User: How does a small helical binder grip a site that mixes greasy aromatic rings, exposed backbone and many positive charges? The target is a nuclear transport factor 2 family protein from Bacteroidota.

Target sequence: MQKLTLIVFCLLTQFSVALAQKSDLDLVKETVQNYMDGGTYGDTAKMAKVFHPTAFMKFVDVKTGEFRDVPIAKYLEGGKANAGKKSERNTKILNIDITGTAAQAKLELEYPTFKFIDYFNLLKINGEWKVVSKIFFREEKK

Starting 71-residue minibinder: DELLRKQYEDLMDLAEIAYSQVHDINDKIEEKLEETAEKFLEEFMAKNGSATSDELVELARKVVDYVQENQ

In silico complex, binder last:
Amino acid sequence: MQKLTLIVFCLLTQFSVALAQKSDLDLVKETVQNYMDGGTYGDTAKMAKVFHPTAFMKFVDVKTGEFRDVPIAKYLEGGKANAGKKSERNTKILNIDITGTAAQAKLELEYPTFKFIDYFNLLKINGEWKVVSKIFFREEKK
Amino acid sequence: DELLRKQYEDLMDLAEIAYSQVHDINDKIEEKLEETAEKFLEEFMAKNGSATSDELVELARKVVDYVQENQ
């Protein structure tokens, strides 16, 4: 009776832990989905959850070749001008790679006449996955 | 004078970022954004003296909407 009770207790504790845990893949997908939904629906609350405060957005302007470096606070504040606006776009996760507390995600954000290809670097910080960098390319559709 | 210049720069940054999140920006669009932002800010400040951060975001929304609608 004591041995059976102990075995059942161990099995129940292991099962409960497994049921309570989301995988890192699920958590990274949630962060990325908040980014995509935040942009698609103008949801500034979701968008604000995505980024570490020190994050940046960097890119090369396709038309001028100019390097641009935008702190995430400025990106998020500009995005508030689109609050509540639904964008006509389709979003897609192309790839997620996870190693320990580091991850990368590649996204496609497709609009009627152009698309963005986004590359995110993420870190797991205090149990949450946060985007710490975004680089991207803006592609005309033709 | 210096306040106007700073708030214009802040408004332009917000409007460019907001517009570029949805649309392609070219030289023609950027010129329209600059003209519209300058006009809207001058009108706002003539009445109010200065803009808060939230007021600049709302102005940026109006600038972006105007440029989008008048393409």

Expert: It has to match shape while giving buried polar groups new partners in place of water. All structures and binding effects here are computed, with no experimental measurement behind them. Each round mutates the parent, the best binder so far, and is compared with it.

User: Explain what S20D does to binding.

Expert: It is predicted to impair binding severely. Binder Ser20, in the first helix, hydrogen-bonds through its backbone to target Arg138. Aspartate might seem a good match for arginine, but the variant has no reliable placement, so the contacts cannot explain the loss.

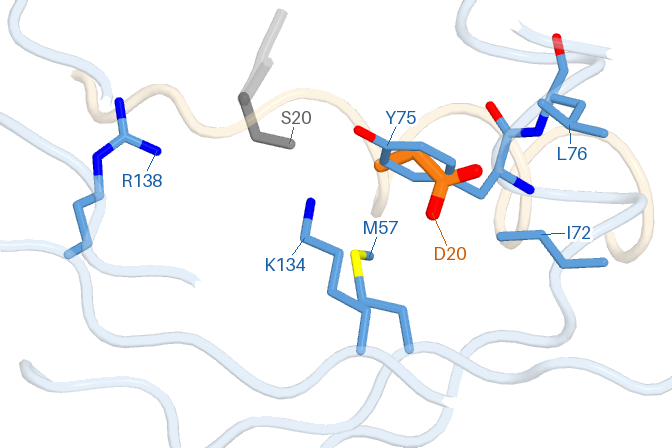
S20D overlaid on the parent's pose near target Lys134 and Arg138, with the old side chain gray, the new one orange and target residues blue. These views use one predicted model apiece and draw its polar contacts as dashes; the text follows the consensus of the predictions, so the two can differ.

User: What would you expect from A18S, A60Y and R61Y together?

Expert: Probably much weaker binding. Binder Ala18 makes a backbone hydrogen bond to target Asn82. In the binder's third helix, Ala60 grazes target Ala81, while Arg61 bonds to the target backbone at Ala81 and Ala83. Tyrosine may be unable to replace those bonds, but no dependable pose emerges to single out a mutation.

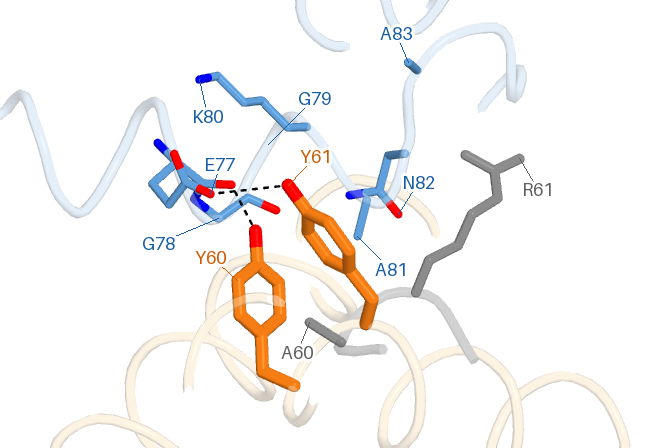
R61Y and A60Y beside target Lys80, Ala81, Asn82 and Ala83.

User: Quick check on E16D with Q21N: gain, loss or wash?

Expert: A large predicted loss. Binder Glu16 only brushes target Arg68, whereas binder Gln21 hydrogen-bonds with target Tyr75, Asn82 and Tyr111. Both side chains shorten by one carbon. Asparagine may fall short of its partners, though the variant's position is too uncertain to tell.

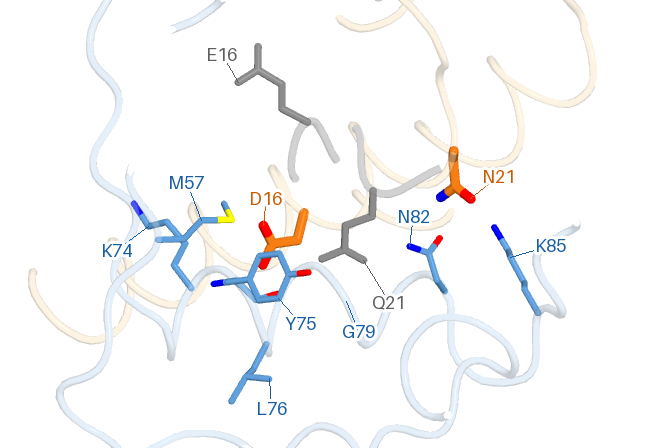
Q21N and E16D overlaid on the parent's pose near target Tyr75 and Asn82.

User: Thinking about R61E with V64F. Worth it?

Expert: Probably not; binding is predicted to fall steeply, with no convincing pose. Glutamate would remove the like-charge pairing of binder Arg61 with target Lys85, but cannot donate arginine's hydrogen bonds to backbone carbonyls. Phenylalanine adds bulk where binder Val64 just reaches that lysine. Either could be responsible.

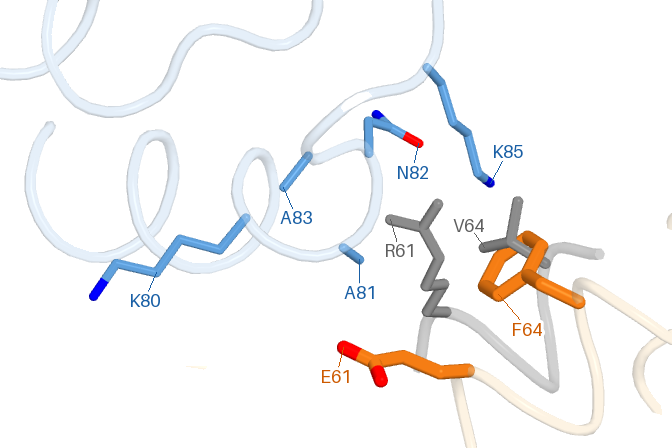
R61E and V64F overlaid on the parent's pose near target Ala81, Ala83 and Lys85.

User: Explain the effect of A18Y with N26D.

Expert: The pair is predicted to enhance binding and becomes the parent. In place of Ala18's backbone bond, binder Tyr18 lies against target Tyr75, Gly78, Gly79 and Asn82. Glycines leave a flat surface that plausibly suits a ring. Binder loop residue 26 trades a faint contact with target Lys63 for one with Arg138. The pose also shifts: binder Gln21 gains target Met57 and Arg89, while binder Asp13 loses its salt bridge to target Lys74. The mutations share the credit.

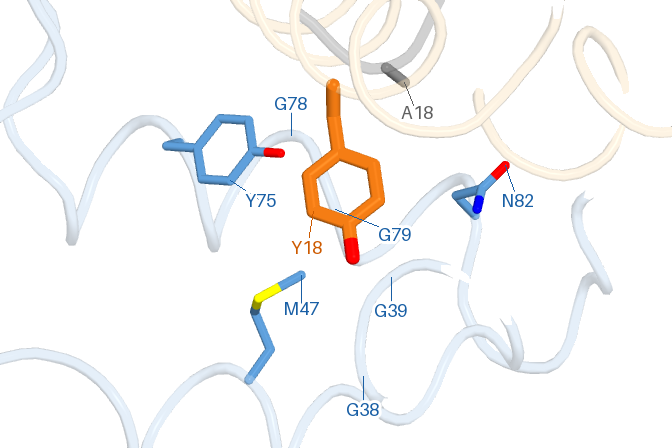
A18Y among target Met47, Tyr75, Gly78, Gly79 and Asn82.

User: What should D10E do to binding strength?

Expert: Probably weaken it greatly. Binder Asp10, in the first helix, has no lasting target contact, and the longer glutamate yields no trustworthy pose. The contacts offer no explanation.

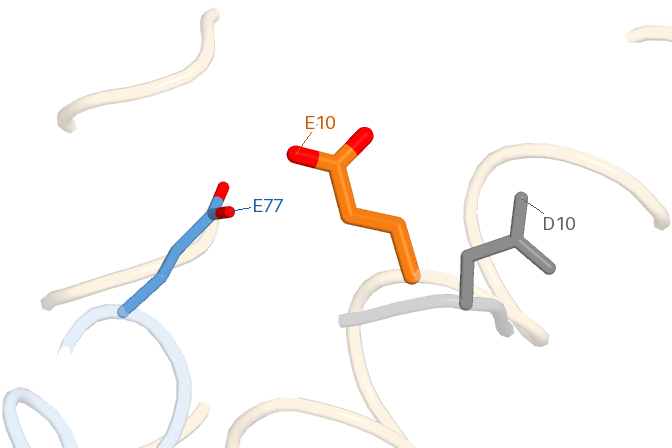
D10E overlaid on the parent's pose near target Glu77.

User: And V22N: gain, loss or wash?

Expert: A heavy loss, as modelled. At the end of the first helix, binder Val22 rests on target Gly39 and bonds through its backbone to target Ser87. An amide could lack partners there in this parent, but that is a guess, since the variant has no settled position.

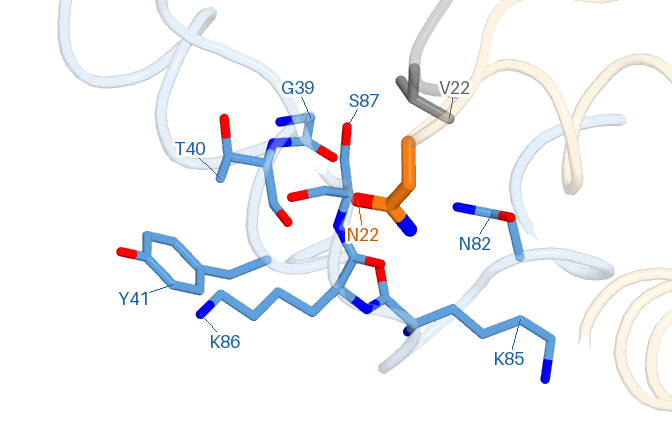
V22N overlaid on the parent's pose near target Gly39 and Ser87.

User: Is Y18S worth making?

Expert: Probably not; predicted binding drops sharply. Binder Ser18 still touches target Tyr75 and hydrogen-bonds to the target backbone at Tyr75 and Gly79, but the ring's broad packing is gone. Binder Ile17 also loses target Tyr75, and binder Gln21 loses target Phe116. This isolated change suggests that covering the patch matters more than adding hydrogen bonds to it.

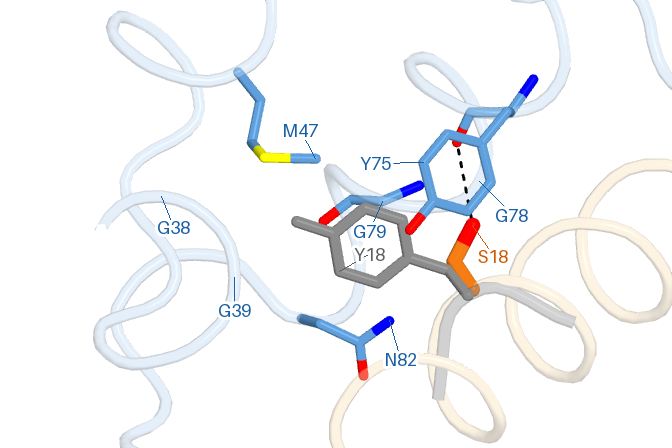
Y18S facing target Tyr75, Gly78, Gly79 and Asn82.

User: Explain what L11V, D13P and D65E do together.

Expert: They are predicted to impair binding. Binder residue 11 loses its light touch on target Glu77. Binder Asp13's salt bridge to target Arg68 gives way to glancing contacts from proline, which can also distort a helix. Binder Glu65 leans on target Ala81 instead of pairing with Lys85 as the aspartate does. The pose shifts, pulling binder Tyr18 off target Gly79 and Asn82. Lost charge pairing and ring packing may both contribute.

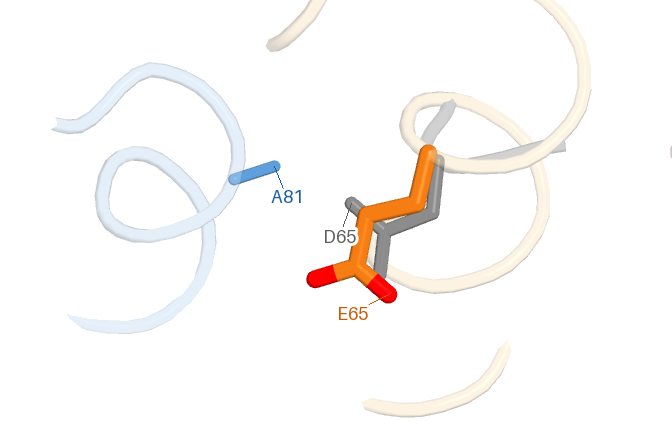
D65E near target Ala81, with the parent overlaid on the new pose.

User: What do you expect of D24N, I25E and R61M?

Expert: Probably far weaker binding, with no credible pose. In the binder's loop, Asp24 hydrogen-bonds to target Thr113, and Ile25 sits against target Phe114. The mutations neutralize the former and put charge on the latter's greasy contact, while methionine cannot make binder Arg61's bonds to the target backbone. Their effects cannot be separated.

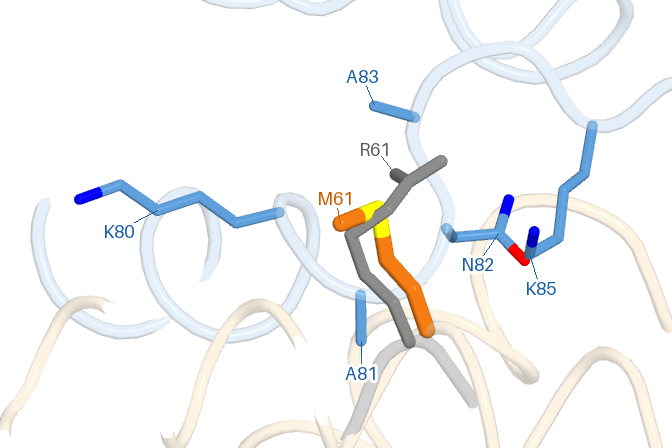
R61M overlaid on the parent's pose near target Lys80, Ala81 and Ala83.

User: Quick check on L14A with Q21E: which way does it go?

Expert: A large computed loss. Binder Leu14 contacts target Lys74. Binder Gln21 nestles among target Met57, Tyr75, Phe116 and Phe136 and hydrogen-bonds to Lys134. Burying a charge there could be costly despite the lysine, but the pose is unresolved and neither mutation is isolated.

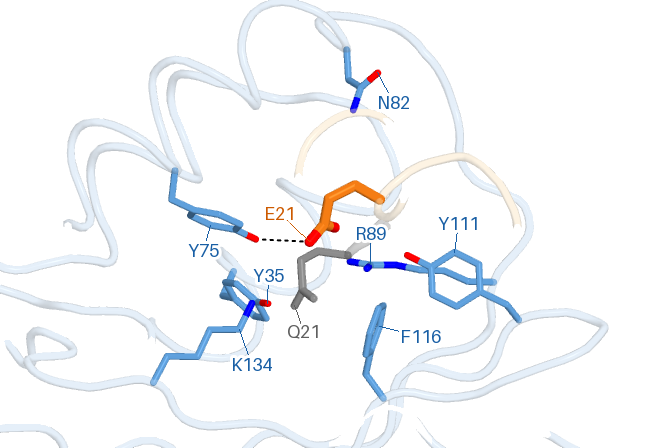
Q21E among target Tyr75, Phe116 and Lys134.

User: Thinking about V64T with D65F. Worth it?

Expert: Probably not; binding is expected to fall a long way. Binder Val64 now lies against target Ala81 and Lys85, and binder Asp65 forms a salt bridge with that lysine. Threonine adds polarity and phenylalanine removes the charge, plausibly loosening this edge, though no reliable pose confirms it.

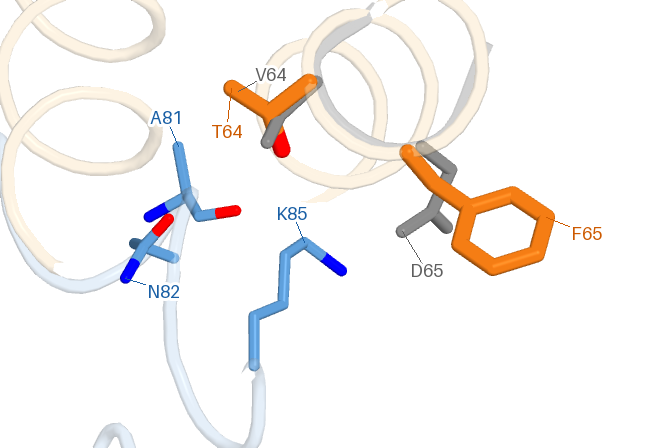
V64T and D65F overlaid on the parent's pose near target Ala81 and Lys85.

User: Explain what V22A does.

Expert: It is predicted to impair binding badly, leaving the placement uncertain. Alanine could keep binder Val22's backbone bond to target Ser87, but offers less surface to target Gly39. The position may need a side chain that fills the space.

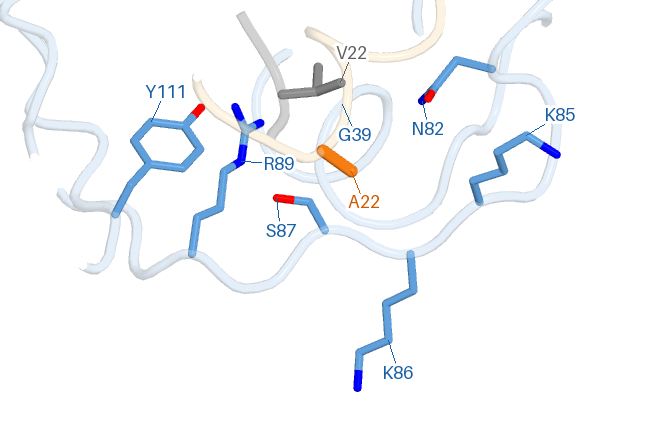
V22A overlaid on the parent's pose near target Gly39 and Ser87.

User: What would V22T with D24N do?

Expert: Probably weaken binding greatly. Threonine keeps binder Val22's shape but brings a hydroxyl toward target Gly39. Asparagine removes binder Asp24's charge beside target Thr113 and Phe114. Similar shapes seem insufficient, but without a firm pose the cause stays open.

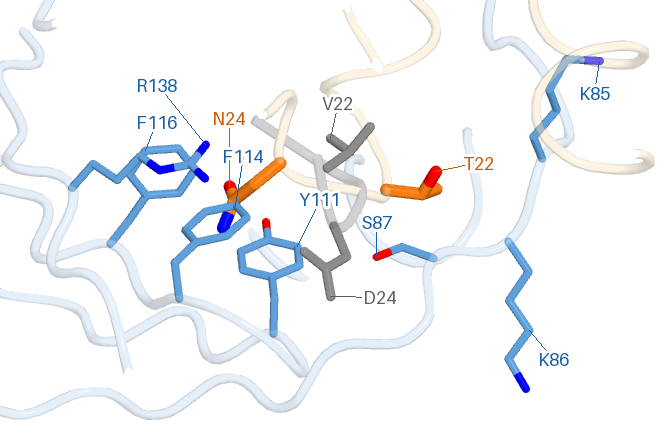
D24N and V22T overlaid on the parent's pose near target Ser87, Tyr111 and Phe114.

User: L14G: gain, loss or wash?

Expert: A predicted gain, making this the parent. Where binder Leu14 presses on target Lys74, glycine only skims Lys74, Tyr75 and Gly78. Binder Asp13 regains its salt bridge with that lysine, and binder Leu11 settles against target Glu77, although some contacts go, including binder Tyr18's with target Gly78. Glycine usually destabilizes helices, but removing bulk may let the neighbours fit better. If so, the earlier loss with L14A could stem from Q21E.

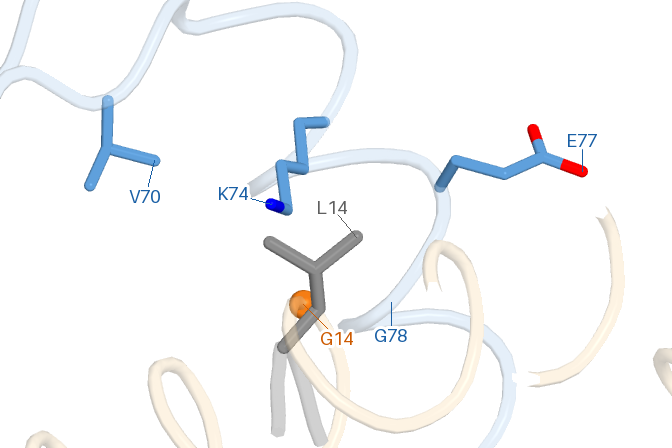
L14G facing target Lys74, Glu77 and Gly78.

User: Thinking about D10E, V22N and H23Q together. Worth it?

Expert: Probably, yes. A gain in binding is predicted, and all three carry forward. Binder Glu10 forms a salt bridge with target Lys74, which the aspartate only grazes. Binder Asn22 keeps valine's contacts and adds hydrogen bonds to target Tyr75, Arg89 and Tyr111. Binder residue 23 swaps a bond to target Asn82 for a backbone bond to Tyr111. Elsewhere, binder Tyr18 reaches target Met47 and binder Gln68 engages target Lys85, while binder Asp24 leaves target Thr113 and Phe114.

D10E and V22N each fare poorly alone in the earlier parent, so their value seems to depend on context, perhaps Gly14, Gln23 or each other.

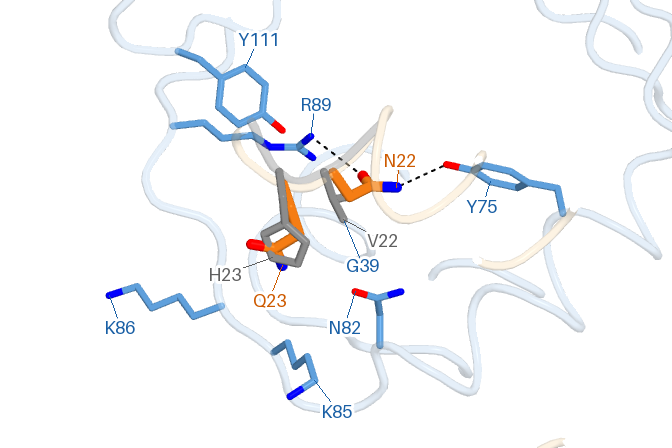
V22N and H23Q near target Gly39, Tyr75, Arg89 and Tyr111.

User: Which design comes out best overall?

Expert: This one, carrying D10E, L14G, A18Y, V22N, H23Q and N26D. It is predicted to bind far better than the start, with a confidently modelled interface.

Final sequence: DELLRKQYEELMDGAEIYYSQNQDIDDKIEEKLEETAEKFLEEFMAKNGSATSDELVELARKVVDYVQENQ

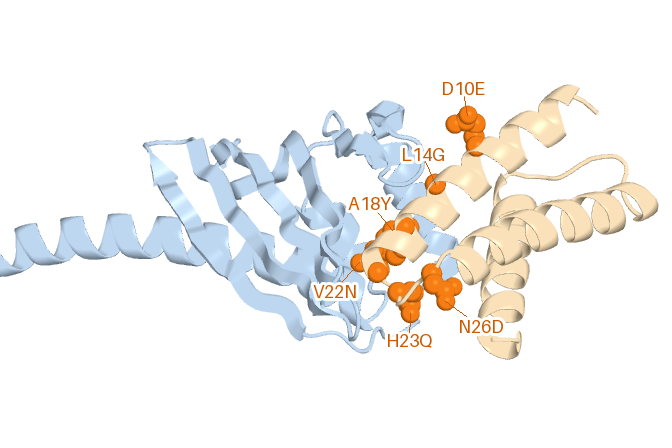
The final complex, with the target pale blue, the binder pale orange and side chains that differ from the start as orange spheres.

User: So what does this target want from a binder?

Expert: The predictions favor a first helix built around target Tyr75. Binder Ile17 supplies nonpolar packing, Tyr18 lays a ring over target Met47 and Gly79, and Gln21 reaches a neutral amide among the aromatics to target Lys134. Binder position 14 does better with glycine than leucine. At binder position 22, asparagine is favored only alongside the accompanying mutations.

Around that core, the predictions favor binder acids facing target bases: Glu10 and Asp13 at Lys74, Asp13 also at Arg68, Glu30 at Lys63, and Asp65 at Lys85. On the binder's third helix, Arg61 bonds to target backbone, while Val64 and Gln68 flank target Lys85.

They disfavor serine at binder position 18, aspartate at 20 and alanine at 22. Replacing binder Gln21, Asp24, Arg61 or Asp65, or putting proline at 13, also looks risky, though that evidence comes only from combined mutations.